# Shaping a nanobody against a bacterial DUF192 protein

The target, a bacterial DUF192 domain-containing protein (possibly one domain of it), has this sequence: MLIIFNIILSFLALAKDMQFPTCRLMVADTQEEREKGLMGYRYLVGYDGMVFVYKDKRIRHFWNKNTYLELDLYWIEGNKLVGRSYLPPVDKAGIVIVSSPKPVDAVVELIKDRRCVYKGILLSP

The starting nanobody has this one: QVQLQESGGGLEQPGGSLRLSCATSGVIFSRYNMGWYRQAPGKQRELVATFYPSGGIEYADFVEGRFTISRDNAKNTVYLQMNGLRPEDTAVYYCHASSGDDPREIDELYWGQGTQVTVSS

In silico complex, binder last:
């Protein structure tokens, strides 16, 4: 159960931006969790997406192989949004690769067109 | 240390053919996805064809049997034979190498500088 960040995010959202709800994210903070990501899902119940958490900052590259959700992808360095990318469903557009514009230590994938707050950061299309 | 250099692009008529080449160095084929992506203006870079480390091959649906990927291990070169060219194939074609076992994230990603393919309408 990946609950701890939800409590913190809820508090930060209320303190910083009253127009948008806190993101409800699955957390991938181990290598195995990050490797699976959102592959195989056709819909999410109870979650807006997933946050991939890393101990280091690197240029990171994501692709949509085996990924059927339509996703907006947000590149995060510390507490700053540094870029956005888009991952179409693989069965609609084929395989694409997107890369962070600079080294990042977190990546948030949201279901397309959702708007929410993560760690005080507004994530929107 | 990985270096990729494309060649073979150019201008063609519909129905024509081109053969793209990618000279590689620093790539171990049994450890890398190796192949071709393309990018038209205003569009995302999308897979055309790739070898997987297993030796398996994948083609994008839009290829429809018109293109063939091959490789020459002795020359460290990957090829894309493009037949039946269409105006919608107009794009910059990039040689691609990527490593890592992660099915979601790519640990190492290398691109060539790209070669322009233009198919007149």
């Amino acid at each position: 159960m990946l609950i701890i960040f939800n409590i913190i995010l809820s508090f930060l959202a209320l303190a910083k931006d009253m127009q948008f709800p806190t993101c409800r994210l699955m957390v991938a903070d181990t290598q195995e969790e990050r490797e699976k990501g959102l592959m195989g899902y056709r819909y999410l119940v109870g979650y807006d997406g997933m946050v991939f958490v890393y101990k280091d900052k690197r240029i990171r590259h994501f692709w949509n192989k085996n990924t059927y959700l339509e996703l907006d992808l947000y590149w995060i360095e510390g507490n700053k949004l540094v870029g956005r990318s888009y991952l179409p469903p693989v069965d609609k557009a084929g395989i694409v690769i997107v890369s962070s514009p600079k080294p990042v230590d977190a990546v948030v994938e949201l279901i397309k067109d959702r708007r929410c707050v993560y760690k005080g950061i507004l994530l929107s299309p | 240390q990985v270096q990729l250099q494309e060649s073979g692009g150019g201008l063609e008529q519909p129905g024509g053919s081109l053969r793209l080449s990618c000279a590689t160095s620093g790539v171990i084929f049994s450890r890398y996805n190796m192949g071709w992506y393309r990018q038209a203006p205003g569009k995302q870079r999308e897979l055309v064809a790739t070898f997987y480390p297993s030796g398996g091959i994948e083609y994008a649906d839009f290829v429809e049997g018109r293109f063939t990927i091959s490789r020459d291990n002795a020359k460290n070169t990957v090829y894309l034979q493009m037949n039946g060219l269409r105006p919608e194939d107009t794009a910059v074609y990039y040689c691609h190498a990527s490593s890592g076992d992660d099915p979601r994230e790519i640990d190492e990603l290398y691109w060539g500088q790209g070669t322009q393919v233009t198919v007149s309408s």

The site centers on a target strand bearing R60, H61, F62 and W63, with E35, M39, Y54, K65 and E109 nearby. The nanobody's CDR3 loop pairs with this strand, while its framework meets the target's Y86, I95 and I97. Numbering runs sequentially along each chain, without an antibody scheme.

All structures and binding effects here are computed by a model rather than measured. Each round changes the best design so far, called the parent.

## CDR3 along the target strand

What happens with P103G? The binder's proline rests against the target's E35 and M39, and its backbone hydrogen-bonds to W63.

The variant is predicted to bind far better and becomes the parent. Glycine gives up the packing but keeps the backbone bond. Next door, the binder's R104 gains a backbone pairing with the target's E35, contact with M39 and a hydrogen bond to T67. Removing the rigid proline ring probably lets the loop settle more closely.

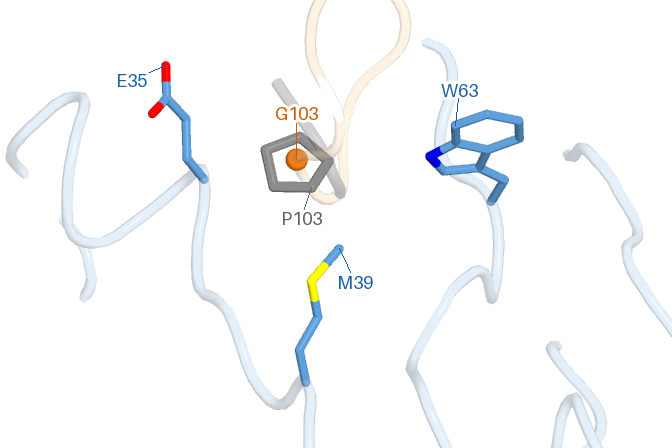
P103G beside the target's E35, M39 and W63, with the old side chain gray, the new one orange and target residues blue. In every panel, a dashed line is a polar contact in that particular model; the text counts only contacts that most of the models share.

How do R104Q and I106L fare together? Besides those new contacts, the binder's R104 pairs with the target's W63, touches F62 and forms a salt bridge with E109. Its I106 pairs with the backbone of the target's H61 and lies against W63 and I97.

Predicted binding is about the same, so the parent stays. Glutamine keeps the backbone pairings and hydrogen-bonds to the target's E109 and L38 backbone, while leucine reproduces isoleucine's contacts. Hydrogen bonds may be able to stand in for the salt bridge here.

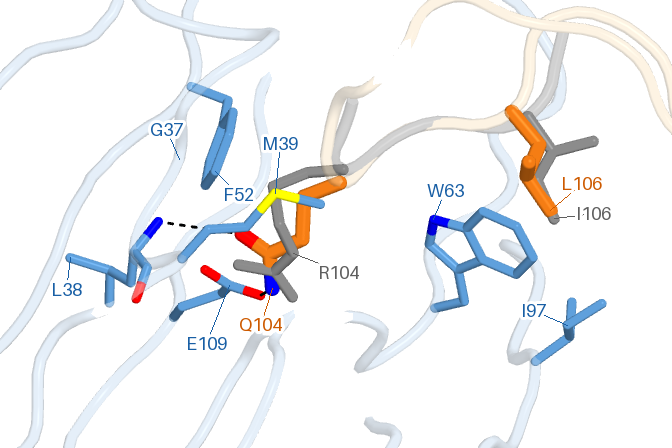
R104Q and I106L among the target's L38, M39, W63, I97 and E109.

What about E58I, E105W and L109Q? The binder's E58, in CDR2, only grazes the target's I95. Its E105 forms a salt bridge with the target's R60, hydrogen-bonds to Y54 and lies against F62, while its L109 covers H61 and I97.

This trio is expected to hurt badly, and the model cannot place the variant reliably. Trading a paired charge for bulky tryptophan is a plausible cause, but the changes cannot be judged separately.

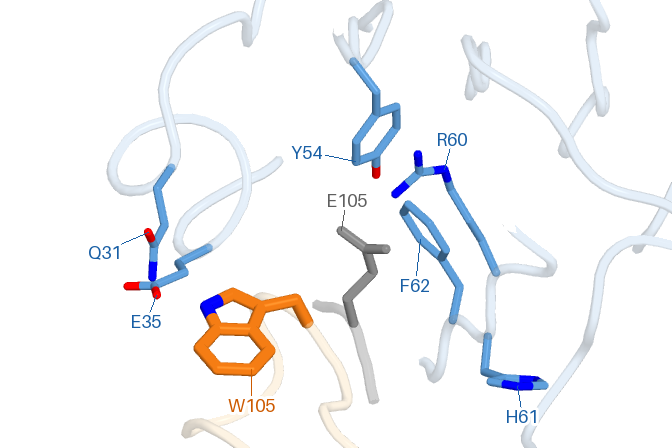
E105W laid onto the parent's pose, near the target's Y54, R60, H61 and F62.

## Around the target's H61 and I97

Does pairing L109Q with Y52I help or hurt? The binder's L109 again starts against the target's H61 and I97, and its Y52, in CDR2, brushes K65 and I95.

The pair underperforms in silico by a wide margin. Isoleucine finds no lasting contact, and glutamine hydrogen-bonds to the target's H61 but leaves I97. A polar amide may suit this partly greasy patch poorly, though losing the tyrosine could also matter.

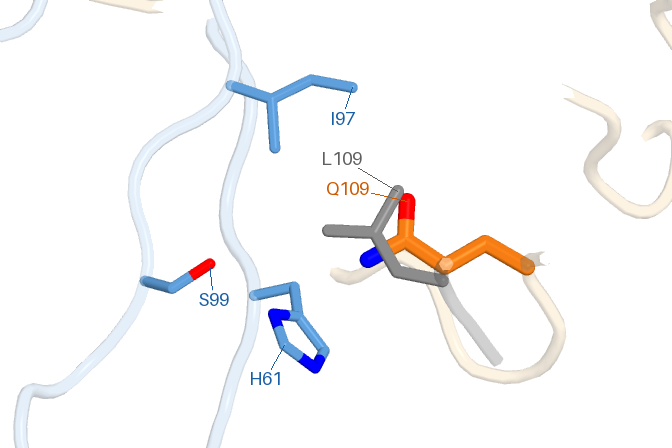
L109Q next to the target's H61, I97 and S99.

What if E58I, I106M and L109F put hydrophobic side chains at all three positions? The binder's E58 hardly reaches the target, its I106 lies on the target's W63 and I97, and its L109 on H61 and I97.

Predicted binding is far worse, with no dependable pose. A longer methionine and a broad phenylalanine might crowd the shared patch, but there are no contacts to confirm this, and E58I may contribute.

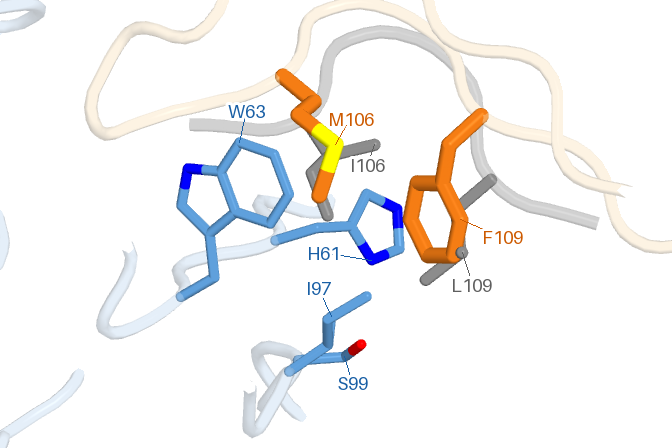
I106M and L109F with the target's H61, W63, I97 and S99.

What comes of Y32R with L109V? The binder's Y32, in CDR1, has no stable contact, while its L109 spans the target's H61 and I97.

This design is predicted to bind better, and both changes carry forward. Arginine also stays clear of the target. Valine touches only the target's H61, and the binder's Q44 and W111 lose contact with the target's V96 and I97, respectively. A compact side chain may fit more easily, but these contacts do not explain the gain, and neither change can claim it alone.

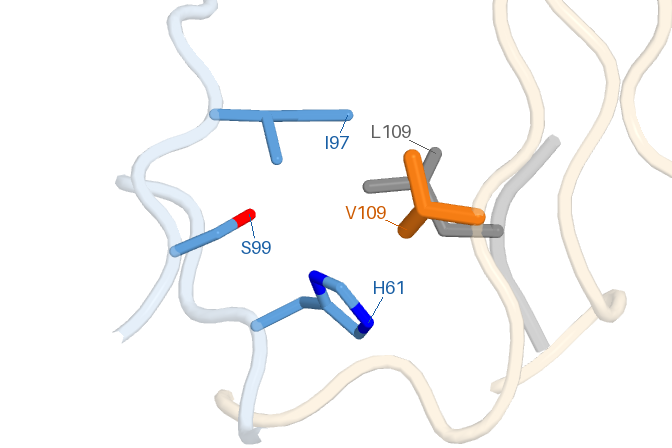
L109V near the target's H61, I97 and S99.

## From the target's R60 to K65

How does the loop take G103F and E105L? The binder's G103 offers only its backbone bond to the target's W63, while its E105 engages Y54, R60 and F62.

The variant is predicted to bind much worse. Phenylalanine keeps the backbone bond and leans on the target's E35. Leucine nestles against the target's R34, Y54 and F62 but can form neither the salt bridge nor the hydrogen bond. Nonpolar packing seems a poor substitute, although the phenylalanine may share the blame.

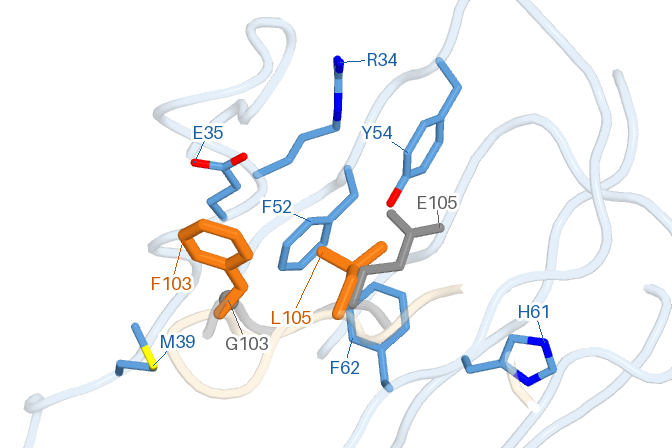
G103F and E105L amid the target's R34, E35, Y54 and F62.

And G103M with E105D, which retains the negative charge? The starting contacts are the same: the binder's G103 bonds to the target's W63, and its E105 meets Y54, R60 and F62.

Here too, the computed loss is large. Methionine touches the target's E35 and preserves the backbone bond. Aspartate still hydrogen-bonds to the target's Y54 but loses R60, probably because it is one carbon shorter. This round cannot apportion the loss between the changes.

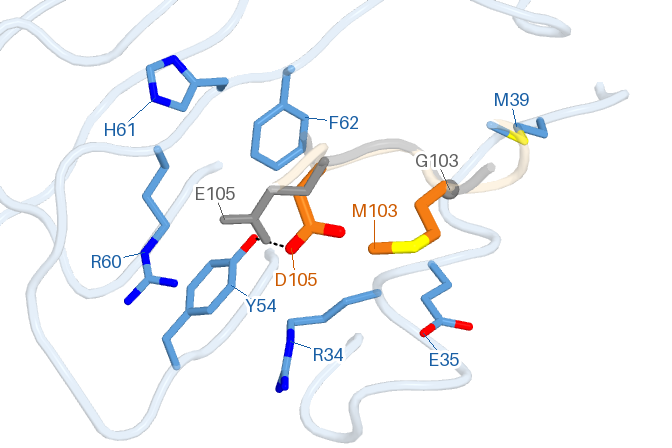
G103M and E105D with the target's E35, M39, Y54, R60 and F62.

What do F29I, R31G and D101Y bring? The binder's F29 and R31, both in CDR1, make no lasting contact, and its D101 just skims the target's W63.

Together they outperform the parent in silico, and all three are kept. The new CDR1 residues remain off the interface, while Y101 lies against the target's K65 and hydrogen-bonds to it through the backbone. The binder's N33 now meets the target's W63, and its Y52 meets W63 and K65. An aromatic ring suits lysine's long carbon chain, making D101Y the likeliest contributor, though it is not isolated.

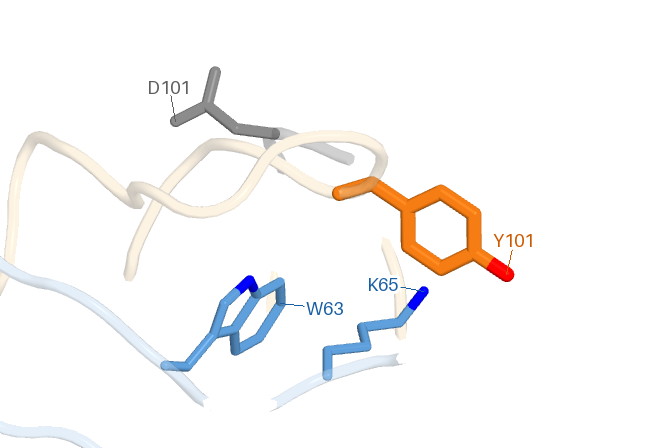
D101Y beside the target's W63 and K65.

What does G103M do by itself? The binder's glycine still has just its backbone bond to the target's W63.

Predicted binding barely moves, and glycine stays. Methionine keeps that bond and adds contact with the target's E35. The binder's D102 gains a salt bridge to the target's K65, while its Y101 loses the backbone bond there. Since a side chain is tolerated, the gain from P103G probably owes more to removing proline than to glycine's small size.

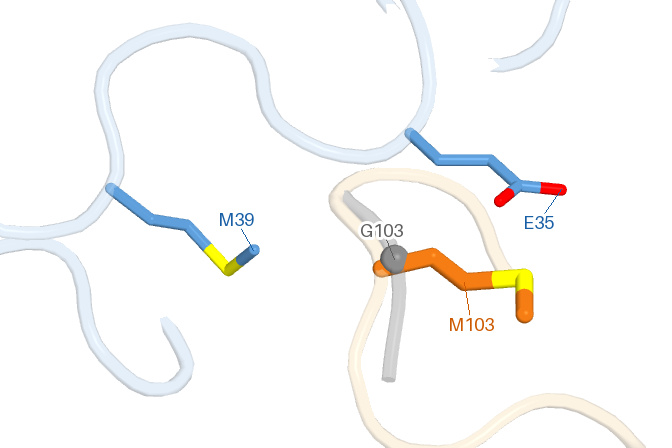
G103M near the target's E35 and M39.

## The core of the CDR3 contact

Where do N33F, E105D and I106N lead? The binder's N33 touches the target's W63, its E105 bridges to R60, and its I106 rests on H61, W63 and I97.

They are expected to hurt severely, and no trustworthy pose emerges. Shortening the acid and putting an amide on a hydrophobic surface are both plausible causes, and a bulkier residue 33 could add to them.

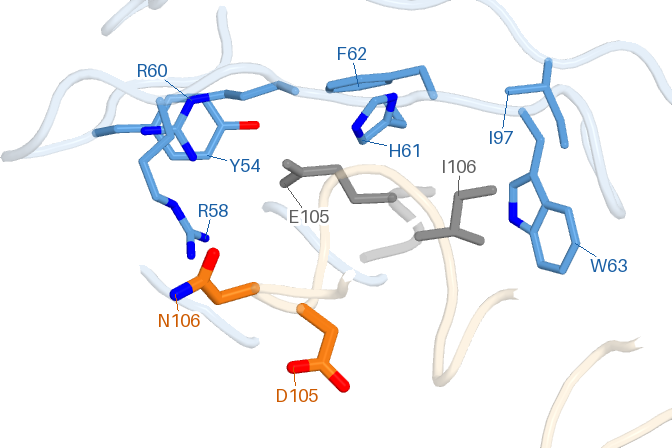
E105D and I106N laid onto the parent's pose, with the target's Y54, R60, H61, W63 and I97.

What is the effect of I106W alone? The binder's isoleucine sits among the target's H61, W63 and I97, its backbone paired with H61.

Modelled binding falls sharply, and the variant cannot be placed with confidence. Tryptophan is probably too large for a space that accepts isoleucine or leucine, so being hydrophobic appears insufficient.

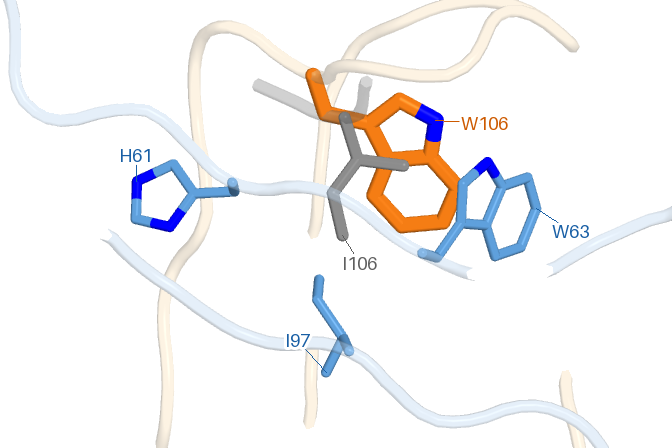
I106W with the target's H61, W63 and I97.

How about R104Q with V109H? The binder's arginine reaches past the target's M39, F62 and T67 to E109, while its valine touches H61.

The pair is predicted to bind far worse, again without a reliable pose. Because R104Q was tolerated alongside I106L, suspicion falls on the larger, more polar histidine. The parent has changed since then, however, so glutamine is not cleared.

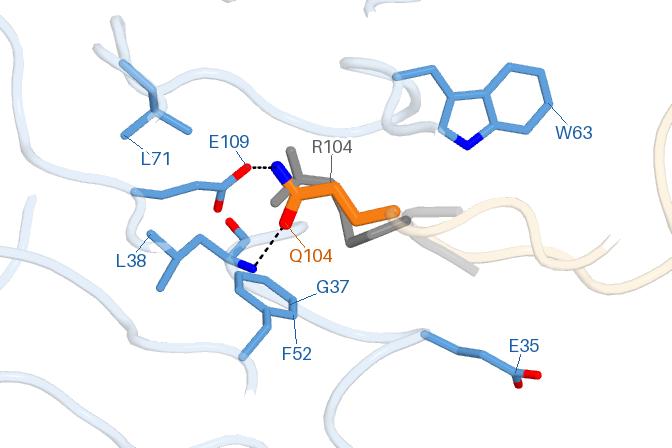
R104Q among the target's E35, L38, F52, W63 and E109.

What follows from Y101F, R104Y and E105Q? The binder's Y101 lies on the target's K65, while its R104 and E105 form salt bridges with the target's E109 and R60, respectively.

The variant underperforms heavily in silico. Phenylalanine leaves the target's K65. Y104 packs widely, including against the target's M39, F52 and F62, and hydrogen-bonds to E109. Q105 keeps the bond to the target's Y54. Both salt bridges are gone, and the extra packing apparently cannot offset the combined losses.

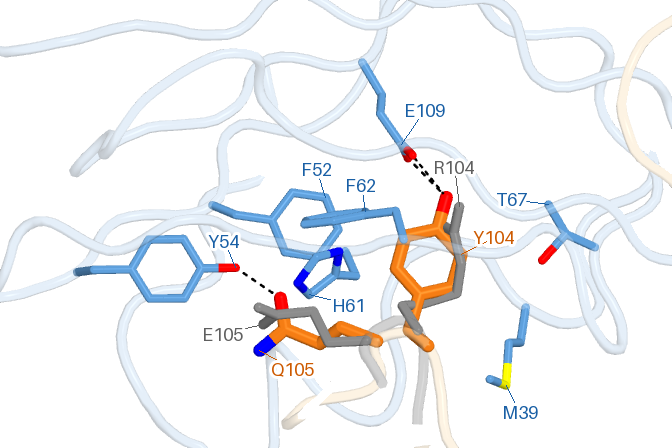
R104Y and E105Q with the target's M39, F52, Y54, F62 and E109.

What does E105D do on its own? The binder's glutamate hydrogen-bonds to the target's Y54, lies against F62 and pairs its charge with R60.

Aspartate is predicted to bind worse, so the parent stands. It keeps the bond to the target's Y54 and the contact with F62, but loses the salt bridge. This suggests that the acid needs glutamate's length to reach its partner.

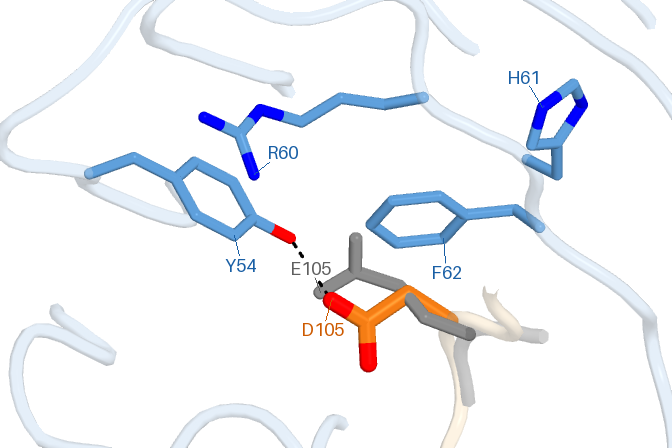
E105D near the target's Y54, R60, H61 and F62.

## What this target wants

The best design carries F29I, R31G, Y32R, D101Y, P103G and L109V. It has a confidently modelled interface and is predicted to bind far better than the start.

Its sequence is: QVQLQESGGGLEQPGGSLRLSCATSGVIISGRNMGWYRQAPGKQRELVATFYPSGGIEYADFVEGRFTISRDNAKNTVYLQMNGLRPEDTAVYYCHASSGYDGREIDEVYWGQGTQVTVSS

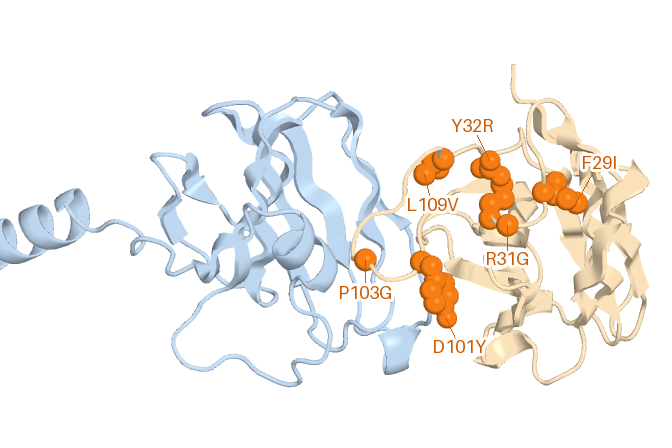
The final complex, with the target pale blue, the binder pale orange and side chains that differ from the start as orange spheres.

The predictions favor a CDR3 whose backbone pairs with the target's E35, H61 and W63. At binder position 103 they favor glycine, with methionine tolerated, over proline. Arginine at 104 suits the target's E109, though glutamine passes in one setting. Position 105 is best served by glutamate, reaching the target's R60 and Y54, and 106 by a medium-sized hydrophobic residue such as isoleucine.

With less certainty, they favor compact valine at binder position 109 and tyrosines at 101 and 52, near the target's K65. The framework's Y37, Q44, L47 and W111 support the interface around the target's Y86, I95 and I97, but are never varied.

The predictions argue most directly against shortening the binder's E105 or putting tryptophan at 106. Designs with an uncharged residue at 105, or a polar or aromatic one at 109, also fare poorly in silico, though always alongside other changes.